Engineer: The target is an anti-sigma factor antagonist from Actinomycetes, or possibly one domain of it: MIEFTNETLANGVGVIRPVGRLNMVSAPHLGANIDALISDGTVRLVVDLAGTDFIDSSGLGALITGLKKTRQAGGDLRLANPTAQITAVLEMTNLNKVLQPVATVDGAY

The starting design is an 82-residue minibinder: PPRPLTRIEVALLGNLPEEHREVARALRRLVRAGASLAEIRAAARSYRRRMNARGFGMRITIIEDIEDGDDVVARVIVERAQ

Co-folded model of the target and the binder:
Amino acid sequence: MIEFTNETLANGVGVIRPVGRLNMVSAPHLGANIDALISDGTVRLVVDLAGTDFIDSSGLGALITGLKKTRQAGGDLRLANPTAQITAVLEMTNLNKVLQPVATVDGAY
Amino acid sequence: PPRPLTRIEVALLGNLPEEHREVARALRRLVRAGASLAEIRAAARSYRRRMNARGFGMRITIIEDIEDGDDVVARVIVERAQ
Repeated sequence: MIEFTNETLANGVGVIRPVGRLNMVSAPHLGANIDALISDGTVRLVVDLAGTDFIDSSGLGALITGLKKTRQAGGDLRLANPTAQITAVLEMTNLNKVLQPVATVDGAY
Repeated sequence: PPRPLTRIEVALLGNLPEEHREVARALRRLVRAGASLAEIRAAARSYRRRMNARGFGMRITIIEDIEDGDDVVARVIVERAQ
């Protein structure tokens, strides 16, 4: 099971906080959260991974799709607070260059 | 429509047994030989099917349209299926 909290910061950045595992079952829910924020006009997004303890190729696919959609809408999608396991997954799949995680939500933009 | 694909790359996700690494090597050989993404997808489905029939628990996922500077990349990810 995965849970999401969403927040819009004072500077207009949308923060999505997945808590749990980003896998085949949960990846569509991440996509829906990203889509909802873009639809509401929030196009600078941060996915806060502090509570995310697992990601597989389905979760990575959802992040890449989200990055593409936010850029098409004139914004961007950035990752914050990756765990060591998430960092290793990004490096093993060579997606760390494309997704370029940062240490903190506040430092993402 | 999407920008044309410029590169296909194969990655392993996790500490995988030899059987998974063999499939990744086979897919890389096809890439080096100039196989199209459609041919890679078909080969990946065939390898996954055969390996799962042998009990090795394999998933192969293709993430497309990865923009990396001037490149448009498809990432073929080999991993355990669970």

Where does it sit?

Analyst: Its strands lie across a mostly helical site. The target offers hydrophobic L60, I64, V89, L95 and V98, alongside polar D56, S57, K68 and T93. All structures and outcomes here are computed predictions, not measurements.

Engineer: The first candidate changes L to D at position 13, in the binder's first strand, where leucine rests against the target's D56, V89 and T93. Does that leave affinity intact?

Analyst: No, predicted affinity drops sharply. D13 touches only the target's M92. A charge is probably costly in this partly hydrophobic spot.

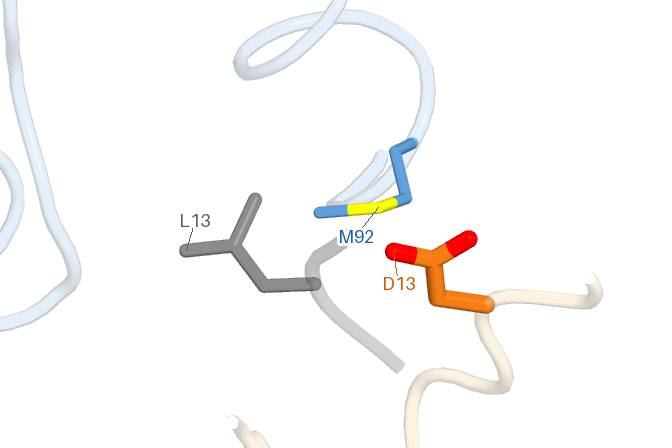
L to D at position 13 near target M92, with the old binder laid onto the new pose, the old side chain gray, the new orange and target residues blue. In every panel, a dashed line is a polar contact in that particular model; the text counts only contacts that most of the models share.

Engineer: Is a candidate with L to I at that same position 13 a poorer binder than the start?

Analyst: No, it is predicted to bind better, and becomes the best design so far. I13 touches the same target residues, while binder R75 stops packing against target N94. The branched side chain may suit the strand, though the contacts don't explain the gain.

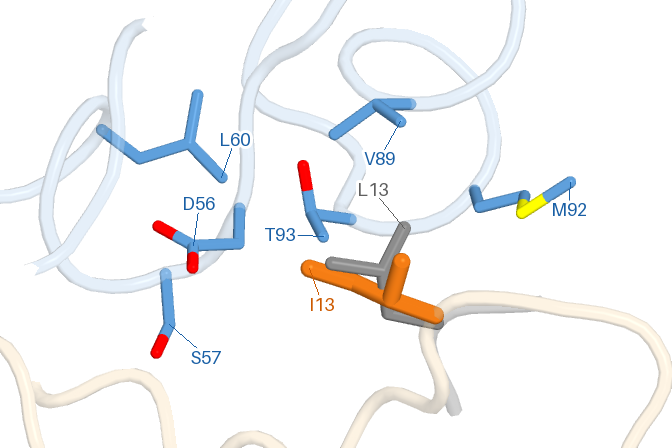
L to I at position 13, with target D56, V89 and T93.

Engineer: Next come I back to L at position 13 and D to W at position 65, a loop residue salt-bridged to the target's K68. Do they strengthen binding?

Analyst: No, predicted binding gets weaker. L13 trades target T93 for M92, and W65 lies against I64, K68, L95 and V98 without the salt bridge. Binder A11 loses target T93, and binder I66 loses L95. Either change could be responsible.

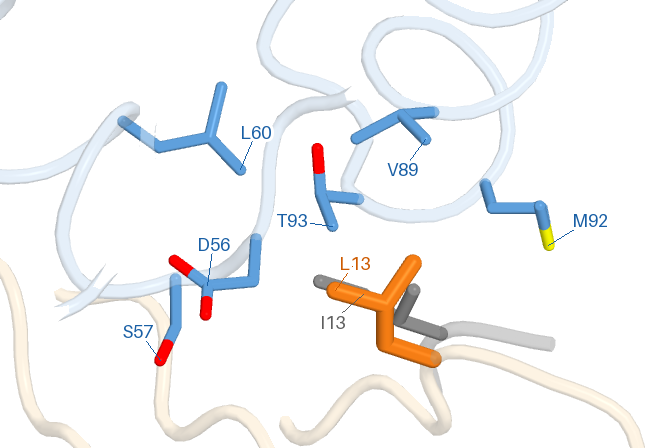
I to L at position 13, with target V89, M92 and T93.

Engineer: Take L to W at position 12, which grazes target M92, and T to N at position 61, which hydrogen-bonds to target S57 from the second strand. True or false: this no longer binds as well as the best design so far.

Analyst: False; it is predicted to bind about as well, though neither change is kept. W12 only brushes the target. N61 keeps the S57 bond and, like binder E79, adds one to that residue's backbone, with no evident benefit.

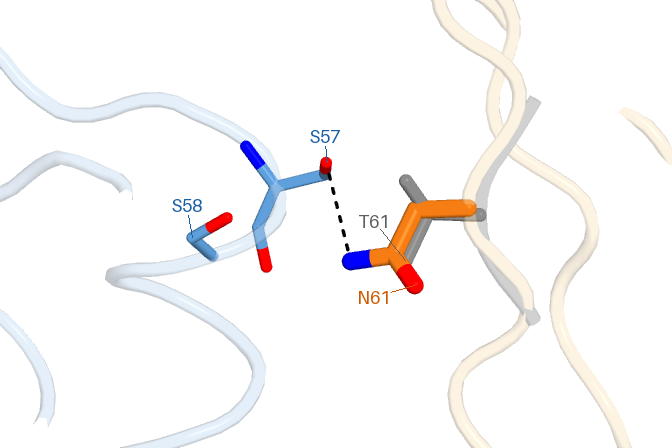
T to N at position 61, with target S57 and S58.

Engineer: Binder A11 sits against the target's T93. Does A to G at position 11 reduce affinity?

Analyst: Yes, it reduces predicted affinity, despite new contacts elsewhere. G11 loses T93 and only skims target M92. The missing methyl group, or a more flexible strand, is the likely cost.

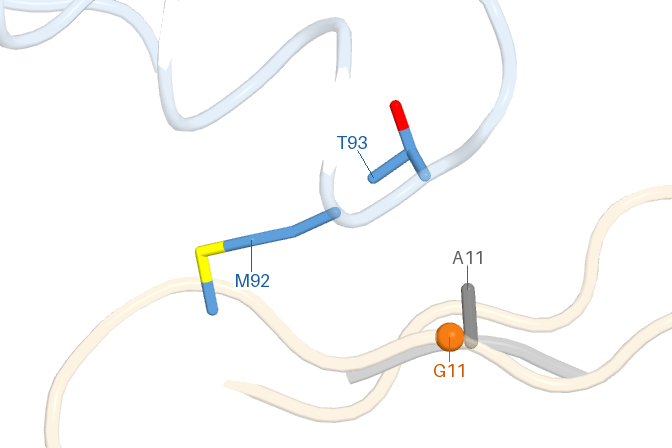
A to G at position 11, with target M92 and T93.

Engineer: Now L to F at position 12, I to L at position 66 and E to L at position 67. In the third strand, I66 meets target L95 and V98, and E67 grazes V98. Is affinity intact?

Analyst: No, modelled affinity drops. L66 trades V98 for target I64, F12 stays peripheral and L67 makes no lasting contact. Binder A11, I63 and D65 each lose some packing, suggesting a shifted fit that can't be pinned on one change.

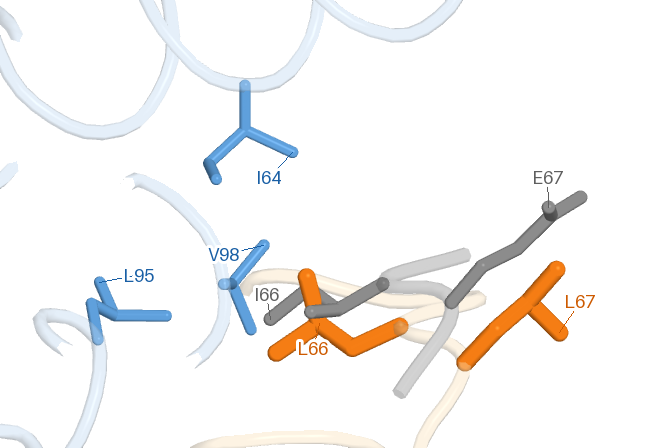
I to L at position 66 and E to L at position 67, with target I64, L95 and V98.

Engineer: Consider D to S at position 65, the partner of target K68, and R to K at position 75, which hydrogen-bonds to the target's T93 backbone from the fourth strand. Is this a poorer binder?

Analyst: No, it is predicted to be a better one, and both changes carry forward. K75 keeps the bond and adds packing against target L95, while S65 hardly reaches K68 and binder I77 loses T93. Lysine may fit better, but its effect isn't isolated.

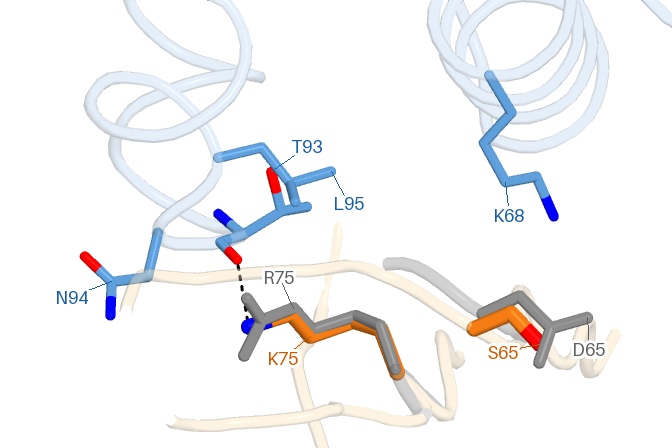
R to K at position 75 and D to S at position 65, with target K68, T93 and L95.

Engineer: Then come R to E at position 50 and M to A at position 51, both in the second helix without steady target contact, plus S back to D at position 65. Do they strengthen binding?

Analyst: Yes, predicted binding strengthens, making this the best design so far. D65 regains its salt bridge with target K68, and binder R59 gains contact with target M24. The bridge plausibly helps, though E50 and A51, still off the interface, could act indirectly.

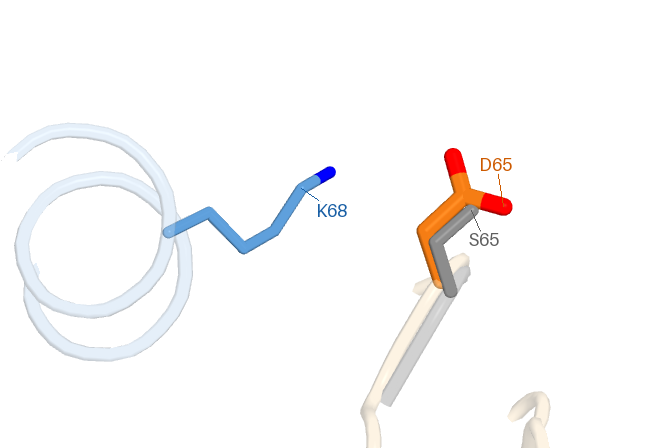
S to D at position 65, with target K68.

Engineer: Take I to V at position 13, now against target V89 and T93, and R to L at position 59. Besides touching M24, that arginine salt-bridges to target D56 and hydrogen-bonds to S57 and S58. True or false: this no longer binds as well.

Analyst: True, it is predicted to bind far less well. V13 trades T93 for target M92, and L59 only brushes the site. Losing arginine's polar network probably hurts, and the smaller valine may too.

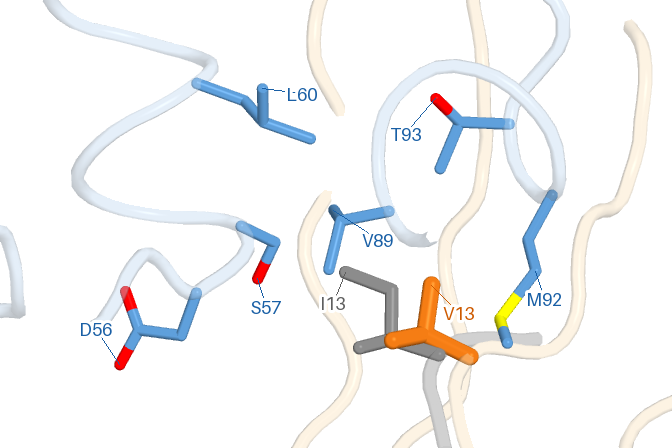
I to V at position 13, with target V89, M92 and T93.

Engineer: What about R to Q at position 59, I to H at position 77 and E to P at position 79? In the fourth strand, I77 touches target S57 and E79 hydrogen-bonds to it. Do these reduce affinity?

Analyst: Yes, predicted affinity falls greatly. The binder can't be placed reliably, so there are no contacts to interpret. Proline may disrupt the strand, and all three changes alter partners of S57.

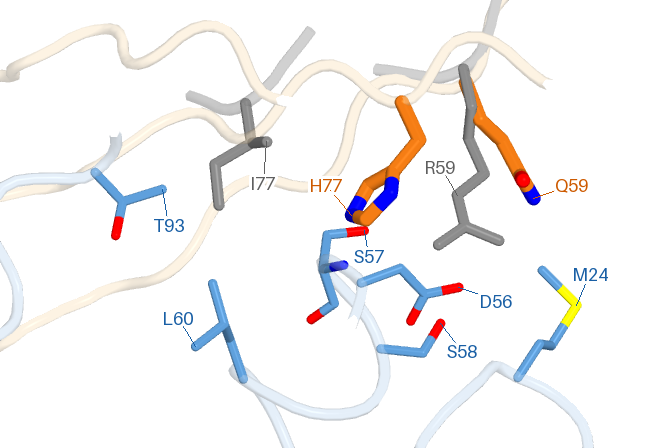
R to Q at position 59 and I to H at position 77, laid onto the earlier design's pose, with target M24, D56 and S57.

Engineer: Next are R to A at position 59 and T to I at position 61, both hydrogen-bonded to target S57, with D to F at position 68, which touches target V98. Does affinity stay intact?

Analyst: No, computed affinity drops. A59 has no stable contact, I61 touches S57 without bonding, and F68 lies against target K97 and V98. The added packing apparently can't replace the polar contacts.

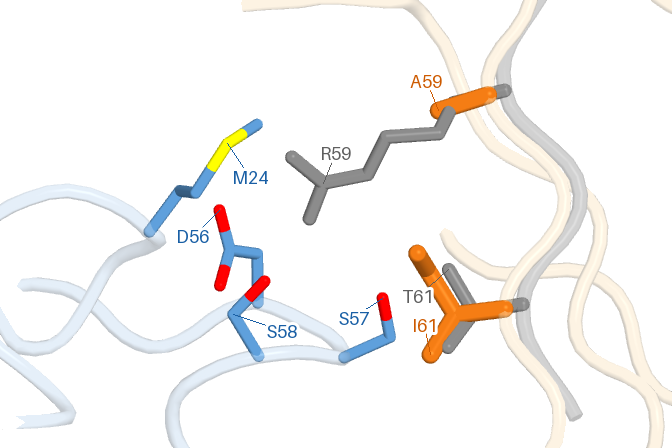
R to A at position 59 and T to I at position 61, with target D56, S57 and S58.

Engineer: Binder I13 rests on target V89 and T93. Does I to L at position 13, alone, make a poorer binder than the best design so far?

Analyst: Yes, a poorer one in the prediction. L13 touches target D56, V89 and M92 but loses T93, and binder I66 loses target I64. Since the two side chains are isomers, shape probably matters here.

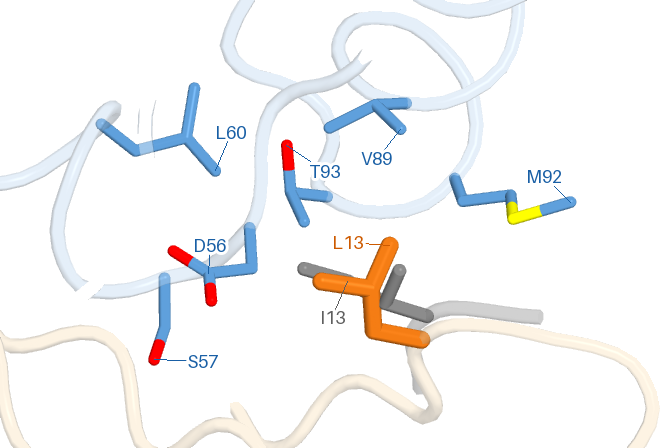
I to L at position 13, with target D56, V89, M92 and T93.

Engineer: Binder T61 bonds to target S57, and binder K75 meets T93 and L95. Do T to S at position 61 and K to T at position 75 strengthen binding?

Analyst: No, predicted binding stays about the same, and neither is kept. S61 preserves the hydrogen bond, while T75 scarcely reaches T93. Lysine's contacts therefore seem dispensable, at least in this pairing.

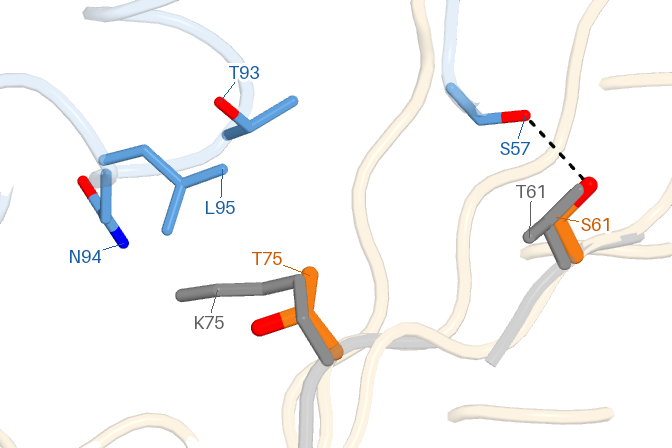
K to T at position 75 and T to S at position 61, with target S57, T93 and L95.

Engineer: True or false: with L to Q at position 12, beside target M92, and K back to R at position 75, beside T93 and L95, the candidate no longer binds as well.

Analyst: True, it is expected to bind less well. Q12 still grazes M92. R75 bonds to the target backbone at T93 and N94 but loses L95. Arginine may fit less comfortably, though glutamine could share the blame.

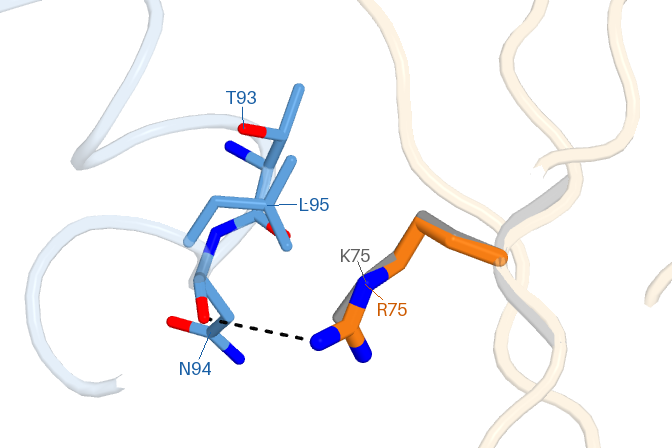
K to R at position 75, with target T93, N94 and L95.

Engineer: Now I to A at position 13, K to H at position 75 and E to V at position 79. The old residues engage target V89, T93, L95 and S57. Does this reduce affinity?

Analyst: Yes, predicted affinity falls steeply, and no dependable pose emerges. Removing packing and hydrogen bonds together may be too much, but the effects can't be separated.

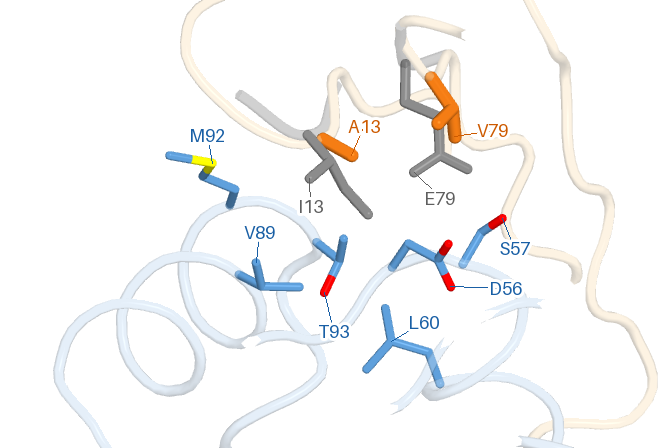
I to A at position 13 and E to V at position 79, laid onto the earlier design's pose, with target S57, V89 and T93.

Engineer: Binder I66 nestles among target I64, L95 and V98. Does I to V at position 66 leave affinity intact?

Analyst: Yes, predicted affinity is about the same, though the design keeps isoleucine. V66 loses L95 but holds I64 and V98, so a smaller side chain with similar branching seems sufficient.

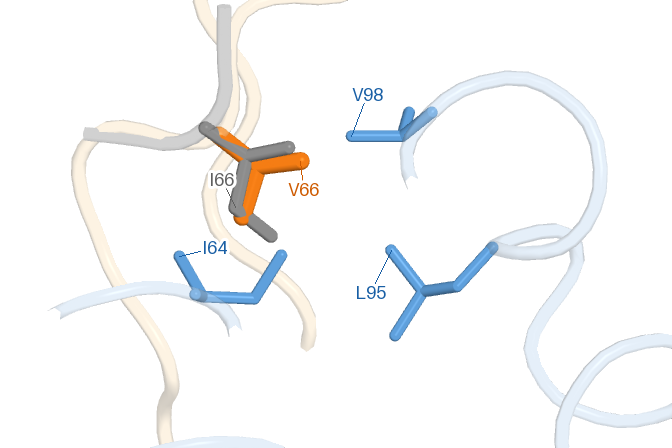
I to V at position 66, with target I64, L95 and V98.

Engineer: Consider G to M at position 14, a loop residue grazing target M92, and I to W at position 77, against target S57. Is this a poorer binder?

Analyst: Yes, it is predicted to be far poorer. M14 reaches target Q85, and W77 spreads over S57, L60, I64, T93 and L95. Meanwhile binder A11, I13 and R59 lose target T93, V89 and M24, respectively. Bulk at either position may push the binder out of place.

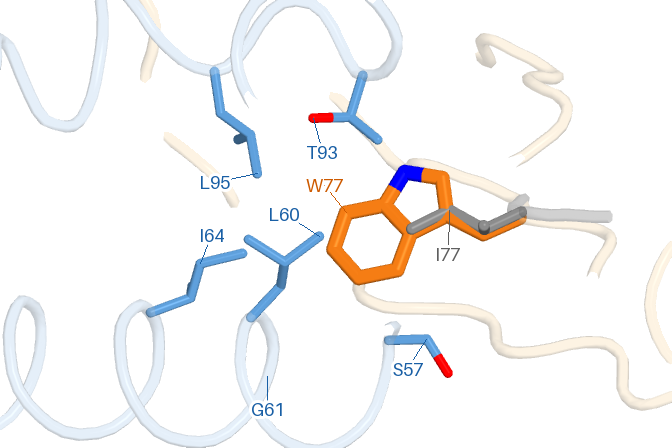
I to W at position 77, with target S57, L60, I64, T93 and L95.

Engineer: Which design is best overall?

Analyst: The one carrying L to I at position 13, R to E at position 50, M to A at position 51 and R to K at position 75. Its interface is confidently modelled, and it is predicted to bind far better than the start: PPRPLTRIEVALIGNLPEEHREVARALRRLVRAGASLAEIRAAARSYRREANARGFGMRITIIEDIEDGDDVVAKVIVERAQ

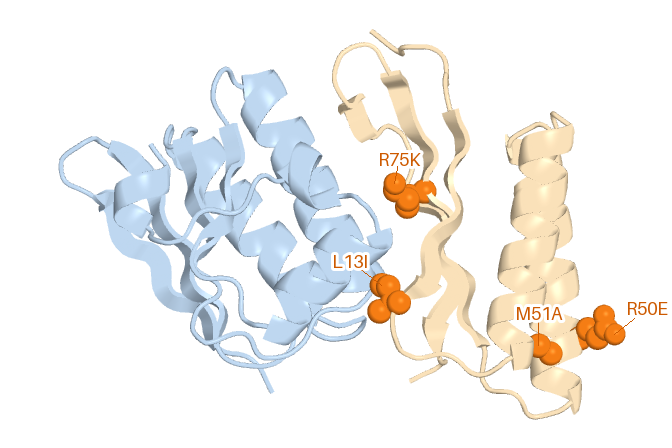
The final complex, with the target pale blue, the binder pale orange and side chains that differ from the start as orange spheres.

Engineer: What does this target want from a binder?

Analyst: The predictions favor compact hydrophobic side chains. Isoleucine at 13, against target V89 and T93, and alanine at 11, against T93, have the clearest support. Isoleucine or valine at 66 covers target I64 and V98. Binder I63 lies on target L60, G61 and I64, but is never varied.

On the polar side, where the evidence comes from combined changes, they favor arginine at 59 for target D56, a small hydrogen-bonding residue at 61 and glutamate at 79 for S57, and aspartate at 65 for K68. At 75, lysine looks preferable to arginine, and threonine seems tolerated.

They disfavor aspartate or leucine at 13, glycine at 11, added bulk at 14 and 77 together, and combinations that strip the polar contacts around target D56 and S57. Touching more of the target does not by itself improve predicted binding.